# Side-chain replacements in a nanobody directed at a peptidase M15A domain

## The sequences and the site

The target was a peptidase M15A C-terminal domain-containing protein from Bacteroidota: MSKLGTYFTLEELTITNENIDNTPGDLAKQKLKALVKNLLDPVRKMYGFPICVNSGFRTLAVNKAIGGATKPISQHTKGEAADLECADNAKLFYLIRDNFDYDQLIWEEGNNLQPDWVHVSYKTKGNRKQILKFKNKKQVSFTQKLEL

The starting binder was a 125-residue nanobody (VHH): QVQLQESGGGLVQPGSSLRLSCAASGFDFERDIMHWVRQAPGKGPEWVSHINPLTGTVNYATSVKGRFSISRDNPSKTLYLQMNSLRPEDSAVYYCARRYKGYKGGLLSGGYDYRGQGTQVTVSS

The two are predicted to dock like this:
Amino acid sequence: MSKLGTYFTLEELTITNENIDNTPGDLAKQKLKALVKNLLDPVRKMYGFPICVNSGFRTLAVNKAIGGATKPISQHTKGEAADLECADNAKLFYLIRDNFDYDQLIWEEGNNLQPDWVHVSYKTKGNRKQILKFKNKKQVSFTQKLEL
Amino acid sequence: QVQLQESGGGLVQPGSSLRLSCAASGFDFERDIMHWVRQAPGKGPEWVSHINPLTGTVNYATSVKGRFSISRDNPSKTLYLQMNSLRPEDSAVYYCARRYKGYKGGLLSGGYDYRGQGTQVTVSS
């Protein structure tokens, strides 16, 4: 296993269920190392419990196969993003929002109390600190409304 | 085609144990984070646990932590849930699931790909 930091490996950040090569090039590897060093490892340390990576780096072919964003192209294709889940995804989301520097932080699917997963991205410069919520694959207003 | 078949449920008394199994086929089981989700009558789905295929990392809902144990056997493509110290509030239909993987294809509620009928667990005296 090729470690990218204390808690995360290259293998888990390049996992795919597509029968398509998902090997990152040198630039994407550098971006993954920066993502881990500056965001994922510190987040994992502060959260204090295991975090699973659902998706990290995607080649353009993998991104296309799963219907990932193309306009603009997904940050997963640049090695800048990871989709995370843990025992309490909402707590993870708010911990990241309140304590870390990120480019995007996204409440993905789920309900008003818990996302199904948390998307984060990081750039070494130019981080937008953009907070989004997606429901049914569409961006929606970030509101804590009551729902089931 | 993705197929998930749950088994091992039953009617038991409080404090009992049960072991659930989930037979998987039609996808690369060794590369998917696998989940257990349960649904009690009149309630929405409740996430129970997941297991990472590469690291073996597991997480549990607070309501079951310390009592339930998730495991997997990659050669047999089988996911397990060992449930100890069962309580009436654990009564539900239990489903194994994998995370919905894309922005294309069929959509399933809750961000999971559920393909089986589930297995009923009923804990009552």

Residues were numbered sequentially along each chain, without an antibody scheme. The site centred on target residues P50 to N54 and E85 to A87, mostly in strands, which met binder I33, framework W47 and CDR2. To one side, target E12 to N17 met CDR1 and CDR2, while CDR3 reached target I66, D116, W117 and K137.

All structures and outcomes were computed from models, and none was measured. Each mutant was made from, and compared with, the best design to that point, called the working design.

## CDR1 and the central strands

The first mutant was I33N, replacing a CDR1 isoleucine that rested against target C52 and N54. In the predictions it looked like a large step backward. No reliable pose emerged, so the loss of nonpolar packing could only be suspected as the cause.

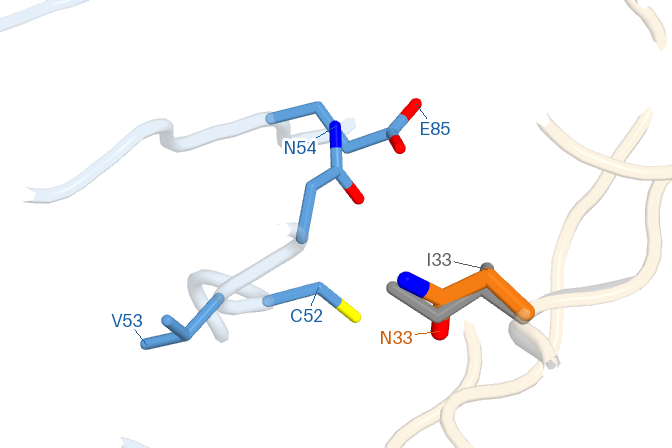
I33N laid onto the earlier design's pose, with the old side chain gray, the new one orange, and target C52, V53, N54 and E85 blue. Here and below, any dashes link polar atoms that lie close in one sampled model; only those that persist from model to model count as bonds in the text.

D28K replaced a CDR1 aspartate that only grazed target N17. It left the predicted hold on the target much tighter and was carried forward. K28 lay against target N17 and hydrogen-bonded to it through the binder backbone. The charge reversal may also have suited a stretch of the target that includes the acidic E18.

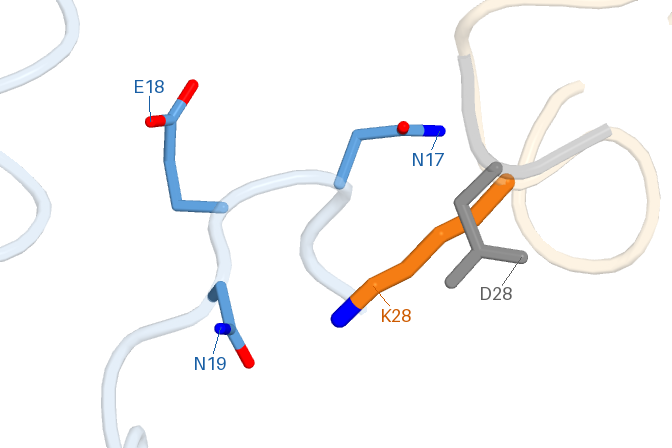
D28K beside target N17, E18 and N19.

I33N was then made on this background, where I33 still contacted target C52 and N54. The binder bearing it was predicted to underperform the working design. N33 hydrogen-bonded to the backbone of target V53, but that bond apparently did not repay the lost packing and the cost of removing water from an amide.

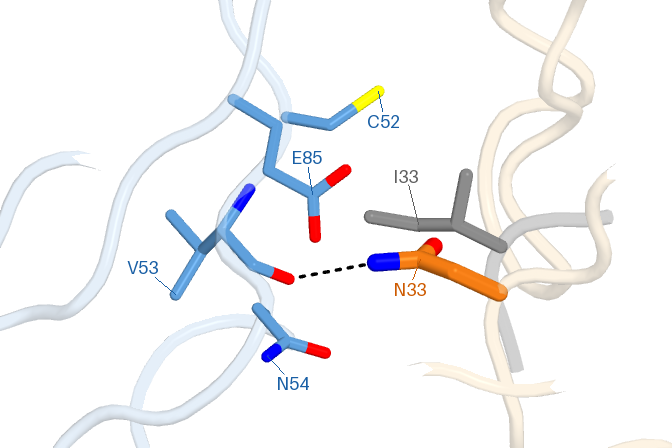
I33N with target C52, V53, N54 and E85.

## CDR3, the acidic patch and nearby loops

R99N replaced a CDR3 arginine that formed salt bridges with target E85 and D116 and bonded to the D116 backbone. As modelled, this mutant was a major setback. N99 bonded instead to target N17 and N54, and binder Y112 to target E85, while CDR1 lost contacts. A short, neutral amide probably could not supply the reach and charge that the acidic patch favored.

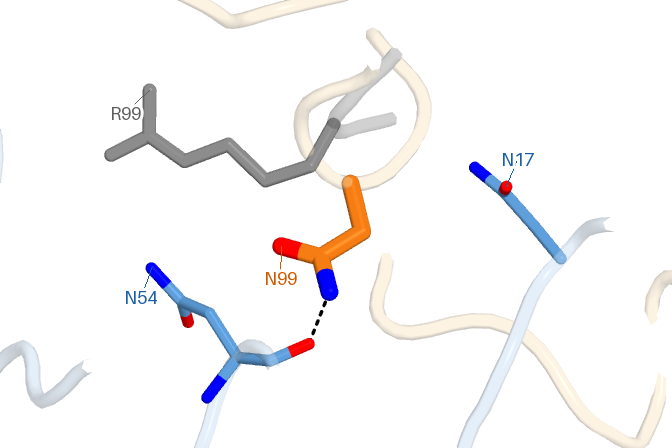
R99N with target N17 and N54, the old binder laid onto the new pose.

Y103D+G110K changed a CDR3 tyrosine lying against target G68 and a glycine that scarcely met target D116. The pair left the predicted hold about as it was and was not retained. D103 contacted target G67 and made a main-chain hydrogen bond with target I66, an interaction needing no particular side chain. K110 stayed marginal despite its charge.

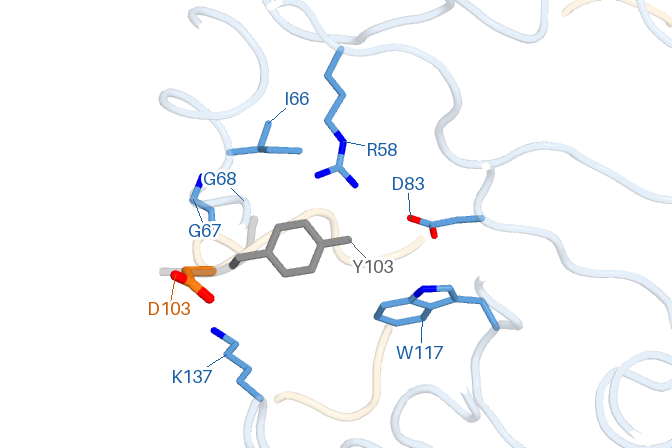
Y103D among target R58, I66, G67, G68, D83, W117 and K137.

## CDR1 between target N17 and the strands

D32G removed a CDR1 side chain that touched and hydrogen-bonded to target N17. The binder bearing it was predicted to outperform the working design and took its place, now carrying D28K+D32G. G32 itself hardly met the target, but binder R31 gained packing and a backbone hydrogen bond with target N17, and binder T55 reached target E12. Glycine may have let its neighbors settle closer.

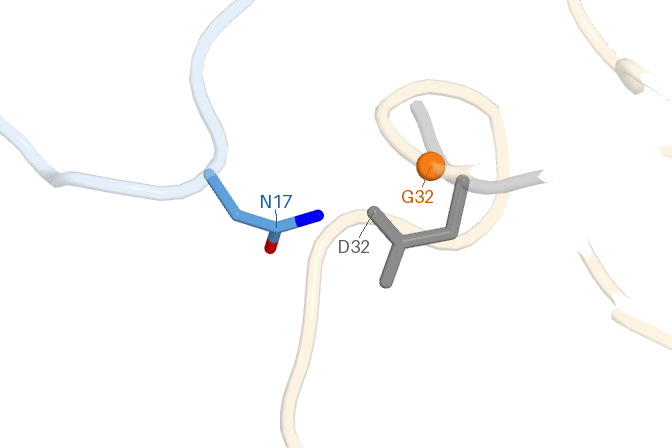
D32G next to target N17.

G32S put a small hydroxyl side chain where glycine had just brushed target N17. By prediction, it was a step backward. S32 hydrogen-bonded to N17, but binder K28 and R31 lost interactions with that same residue, suggesting that the new bond disturbed the surrounding loop.

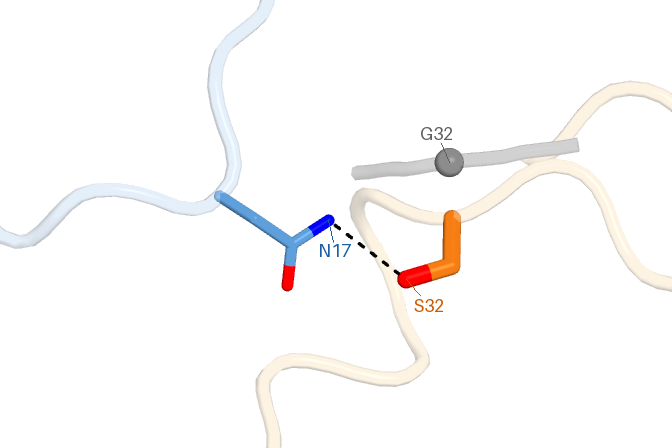
G32S next to target N17.

I33N was next combined with D28K+D32G, again replacing the isoleucine against target C52 and N54. It left the modelled hold much looser. N33 bonded to the backbone of target V53, while binder R31 lost its contacts with target I15 and N17. In this setting the amide again seemed poorly compensated.

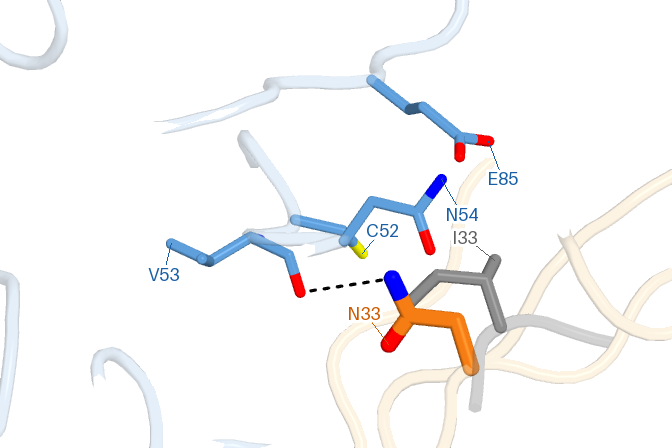
I33N facing target C52, V53, N54 and E85.

## CDR2 and the neighboring loops

F27Y+N59W altered a CDR1 phenylalanine at the fringe of target N17 and a CDR2 asparagine that bonded to the backbone of target P50 and lay against target C86 and A87. The mutant looked far worse in the predictions and yielded no dependable pose. Tryptophan may have been too bulky for the asparagine's place, although neither replacement was tested alone.

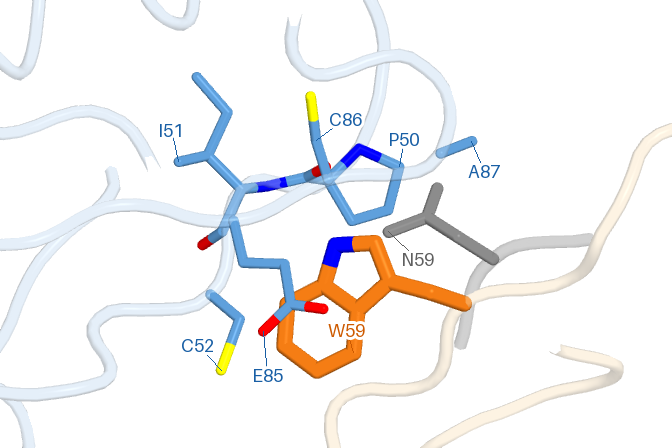
N59W with target P50, I51, C52, E85, C86 and A87.

L54G+K101H replaced a CDR2 leucine resting on target E11, E12 and I15 and a CDR3 lysine contacting target N54, S55, D83 and W117. This binder was predicted to fall short of the working design. G54 kept no stable contact, and H101 touched target I66 instead. Either loss could have contributed.

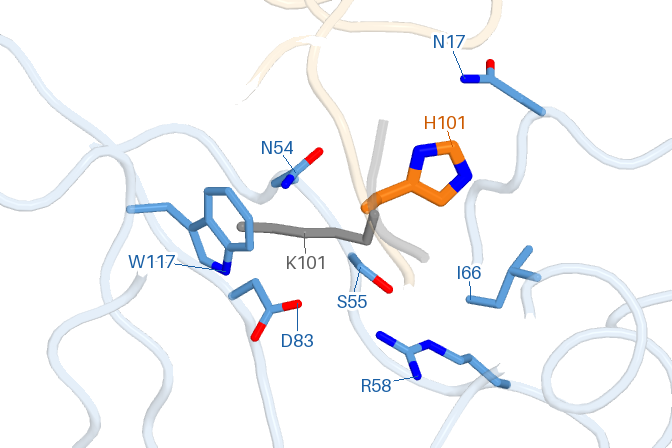
K101H among target N17, N54, S55, R58, I66, D83 and W117.

L54W enlarged the same leucine, which spanned target E11, E12 and I15. The computed hold became much looser. Of those partners W54 kept only E11, and the CDR1 contacts with target N17 were rearranged. The rigid indole probably fitted this helix edge less well than leucine.

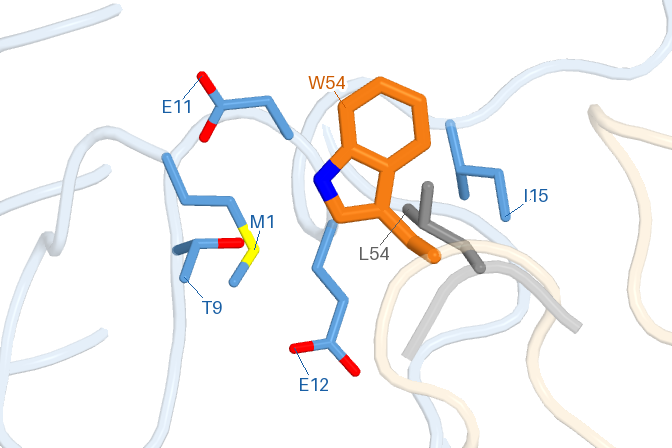
L54W with target M1, T9, E11, E12 and I15.

G32I placed a branched, nonpolar side chain at the glycine skirting target N17. The models marked it as a step backward. I32 lay against N17, but binder K28 and R31 lost their backbone hydrogen bonds to it. Since aspartate, serine and isoleucine all ranked below glycine, the loop appeared to benefit from space or flexibility here.

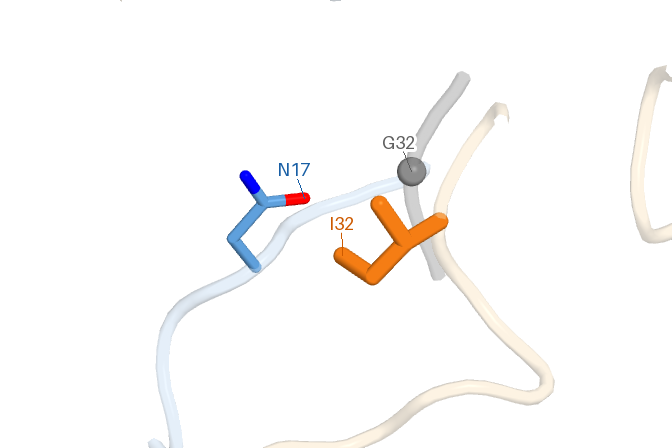
G32I next to target N17.

E30W replaced a CDR1 glutamate in only glancing contact with target I15. The resulting binder underperformed the working design in the predictions. W30 was equally peripheral, while binder Y100 lost contacts with target N17, E18 and I66. The local contacts did not explain this change in another loop.

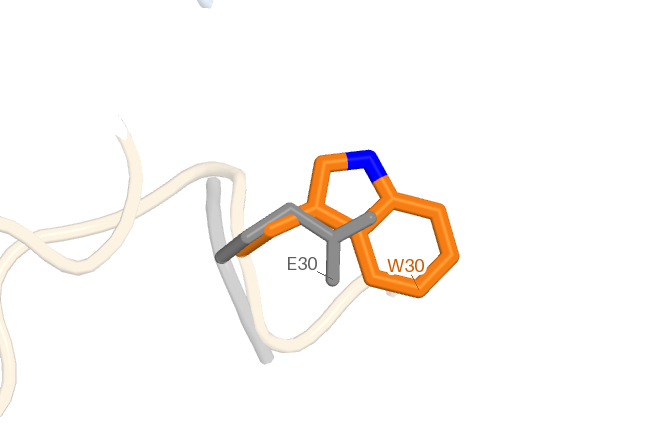
E30W, with no target residue close enough to be drawn.

L54V+Y100F shortened the leucine on target E11, E12 and I15 and removed the hydroxyl from a CDR3 tyrosine that contacted target N17, E18 and I66 and hydrogen-bonded to E18. Together they loosened the predicted hold. V54 no longer reached target I15, and F100 retained only target N17. Both conservative replacements shed contacts, so their effects could not be separated.

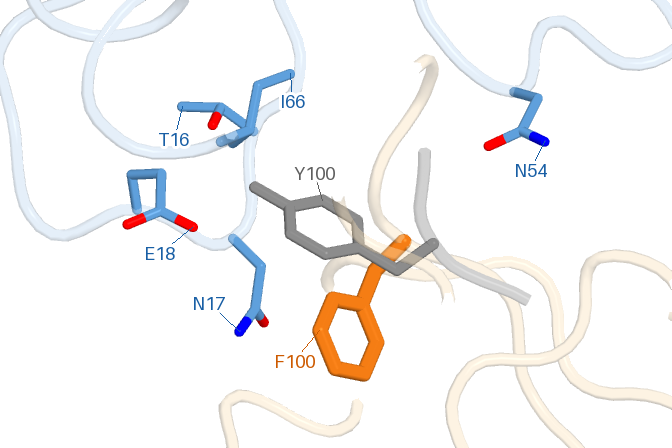
Y100F with target T16, N17, E18, N54 and I66.

L54E+L107M changed that leucine on target E11, E12 and I15, along with a CDR3 leucine that had no persistent partner. The mutant was predicted to be a large step backward. E54 touched only target E11, and M107 remained unengaged. Repulsion from the target's glutamates was a plausible cause, though it was not isolated.

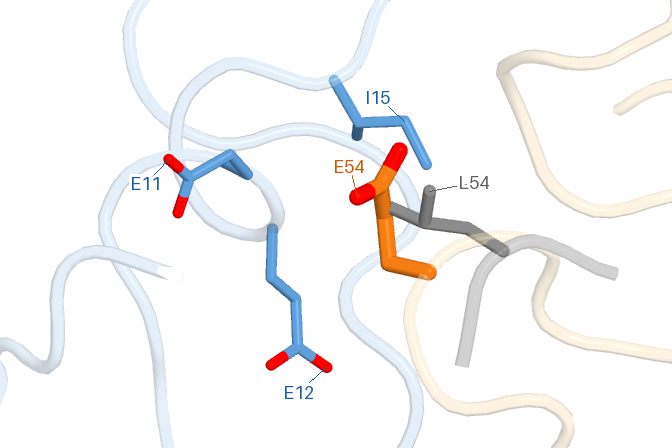
L54E beside target E11, E12 and I15.

## The surface around target N54 and E85

I33N+Y100A replaced both the isoleucine against target C52 and N54 and the tyrosine against target N17, E18 and I66. The binder bearing both was predicted to outperform the working design, and the pair was carried forward. N33 now hydrogen-bonded to target N54 and E85 as well as the V53 backbone. The backbone of A100 bonded to target N54, and binder R98 and R99 gained packing.

Because I33N alone had ranked far worse on this same background, its effect depended on position 100. Removing the aromatic ring may have let the loops shift until the amide found enough partners. Y100A was never tested alone, so its value without N33 remained unknown.

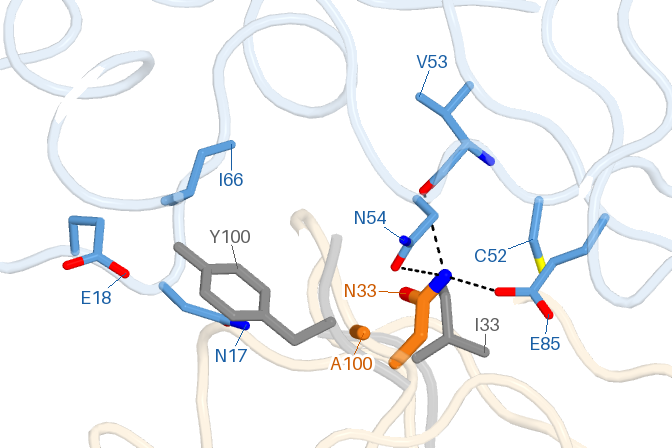
I33N+Y100A with target N17, E18, C52, V53, N54, I66 and E85.

R98A+R99T removed two CDR3 arginines: R98 lay against target N17, while R99 contacted target N54, formed a salt bridge with target E85 and bonded to the backbone of target D116. The predicted hold was much looser, and the binder could not be placed with confidence. Loss of the salt bridge would agree with R99N, although R98A may have contributed.

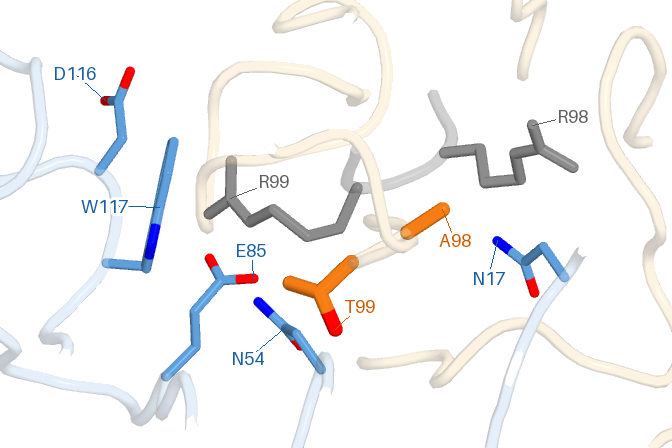
R98A+R99T with target N17, N54, E85, D116 and W117.

R99I+G106Y exchanged the same arginine at target N54, E85 and D116 for a nonpolar residue and enlarged a CDR3 glycine that grazed target K137. This mutant looked far worse by prediction and gave no trustworthy pose. Isoleucine could not have paired with the acidic patch, but crowding by the tyrosine was also possible.

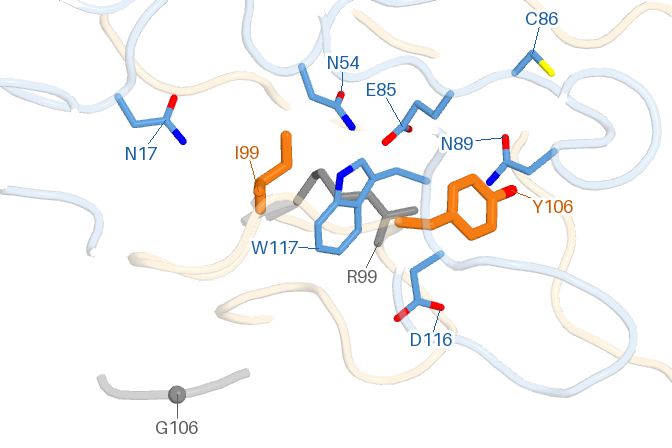
R99I+G106Y with target N17, N54, E85, C86, N89, D116 and W117.

## The interface as a whole

The best design carried D28K+D32G+I33N+Y100A, had a confidently modelled interface and was predicted to bind far better than the start. Its sequence was: QVQLQESGGGLVQPGSSLRLSCAASGFKFERGNMHWVRQAPGKGPEWVSHINPLTGTVNYATSVKGRFSISRDNPSKTLYLQMNSLRPEDSAVYYCARRAKGYKGGLLSGGYDYRGQGTQVTVSS

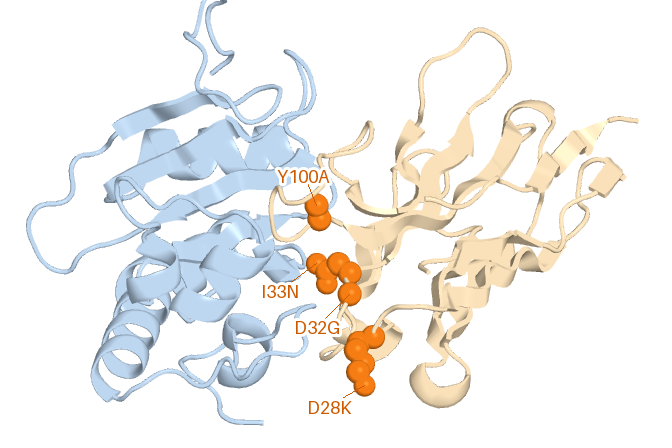
The whole final complex, with the target pale blue, the binder pale orange and the side chains that differ from the start as orange spheres.

The predictions favored a binder that met the target's central strands with hydrogen bonds and its acidic patch with a long, positive side chain. Binder R99 supplied the charge against target E85 and D116. Binder N33 bonded to target V53, N54 and E85, but was favored only alongside A100; with Y100 present, isoleucine was preferred. Near target N17, the models favored lysine over aspartate at binder position 28 and glycine at 32. Leucine at binder position 54 best covered target E11, E12 and I15, while binder W47, H50, T57 and N59 maintained contacts around target P50, C52 and A87, although none of these four was varied alone.

The predictions disfavored each side chain tried at binder position 32, tryptophan at 30 or 54, the pair containing N59W, and every mutant lacking binder R99 or L54. A new hydrogen bond was not enough in itself, and appeared to help only where the neighboring loops could accommodate it.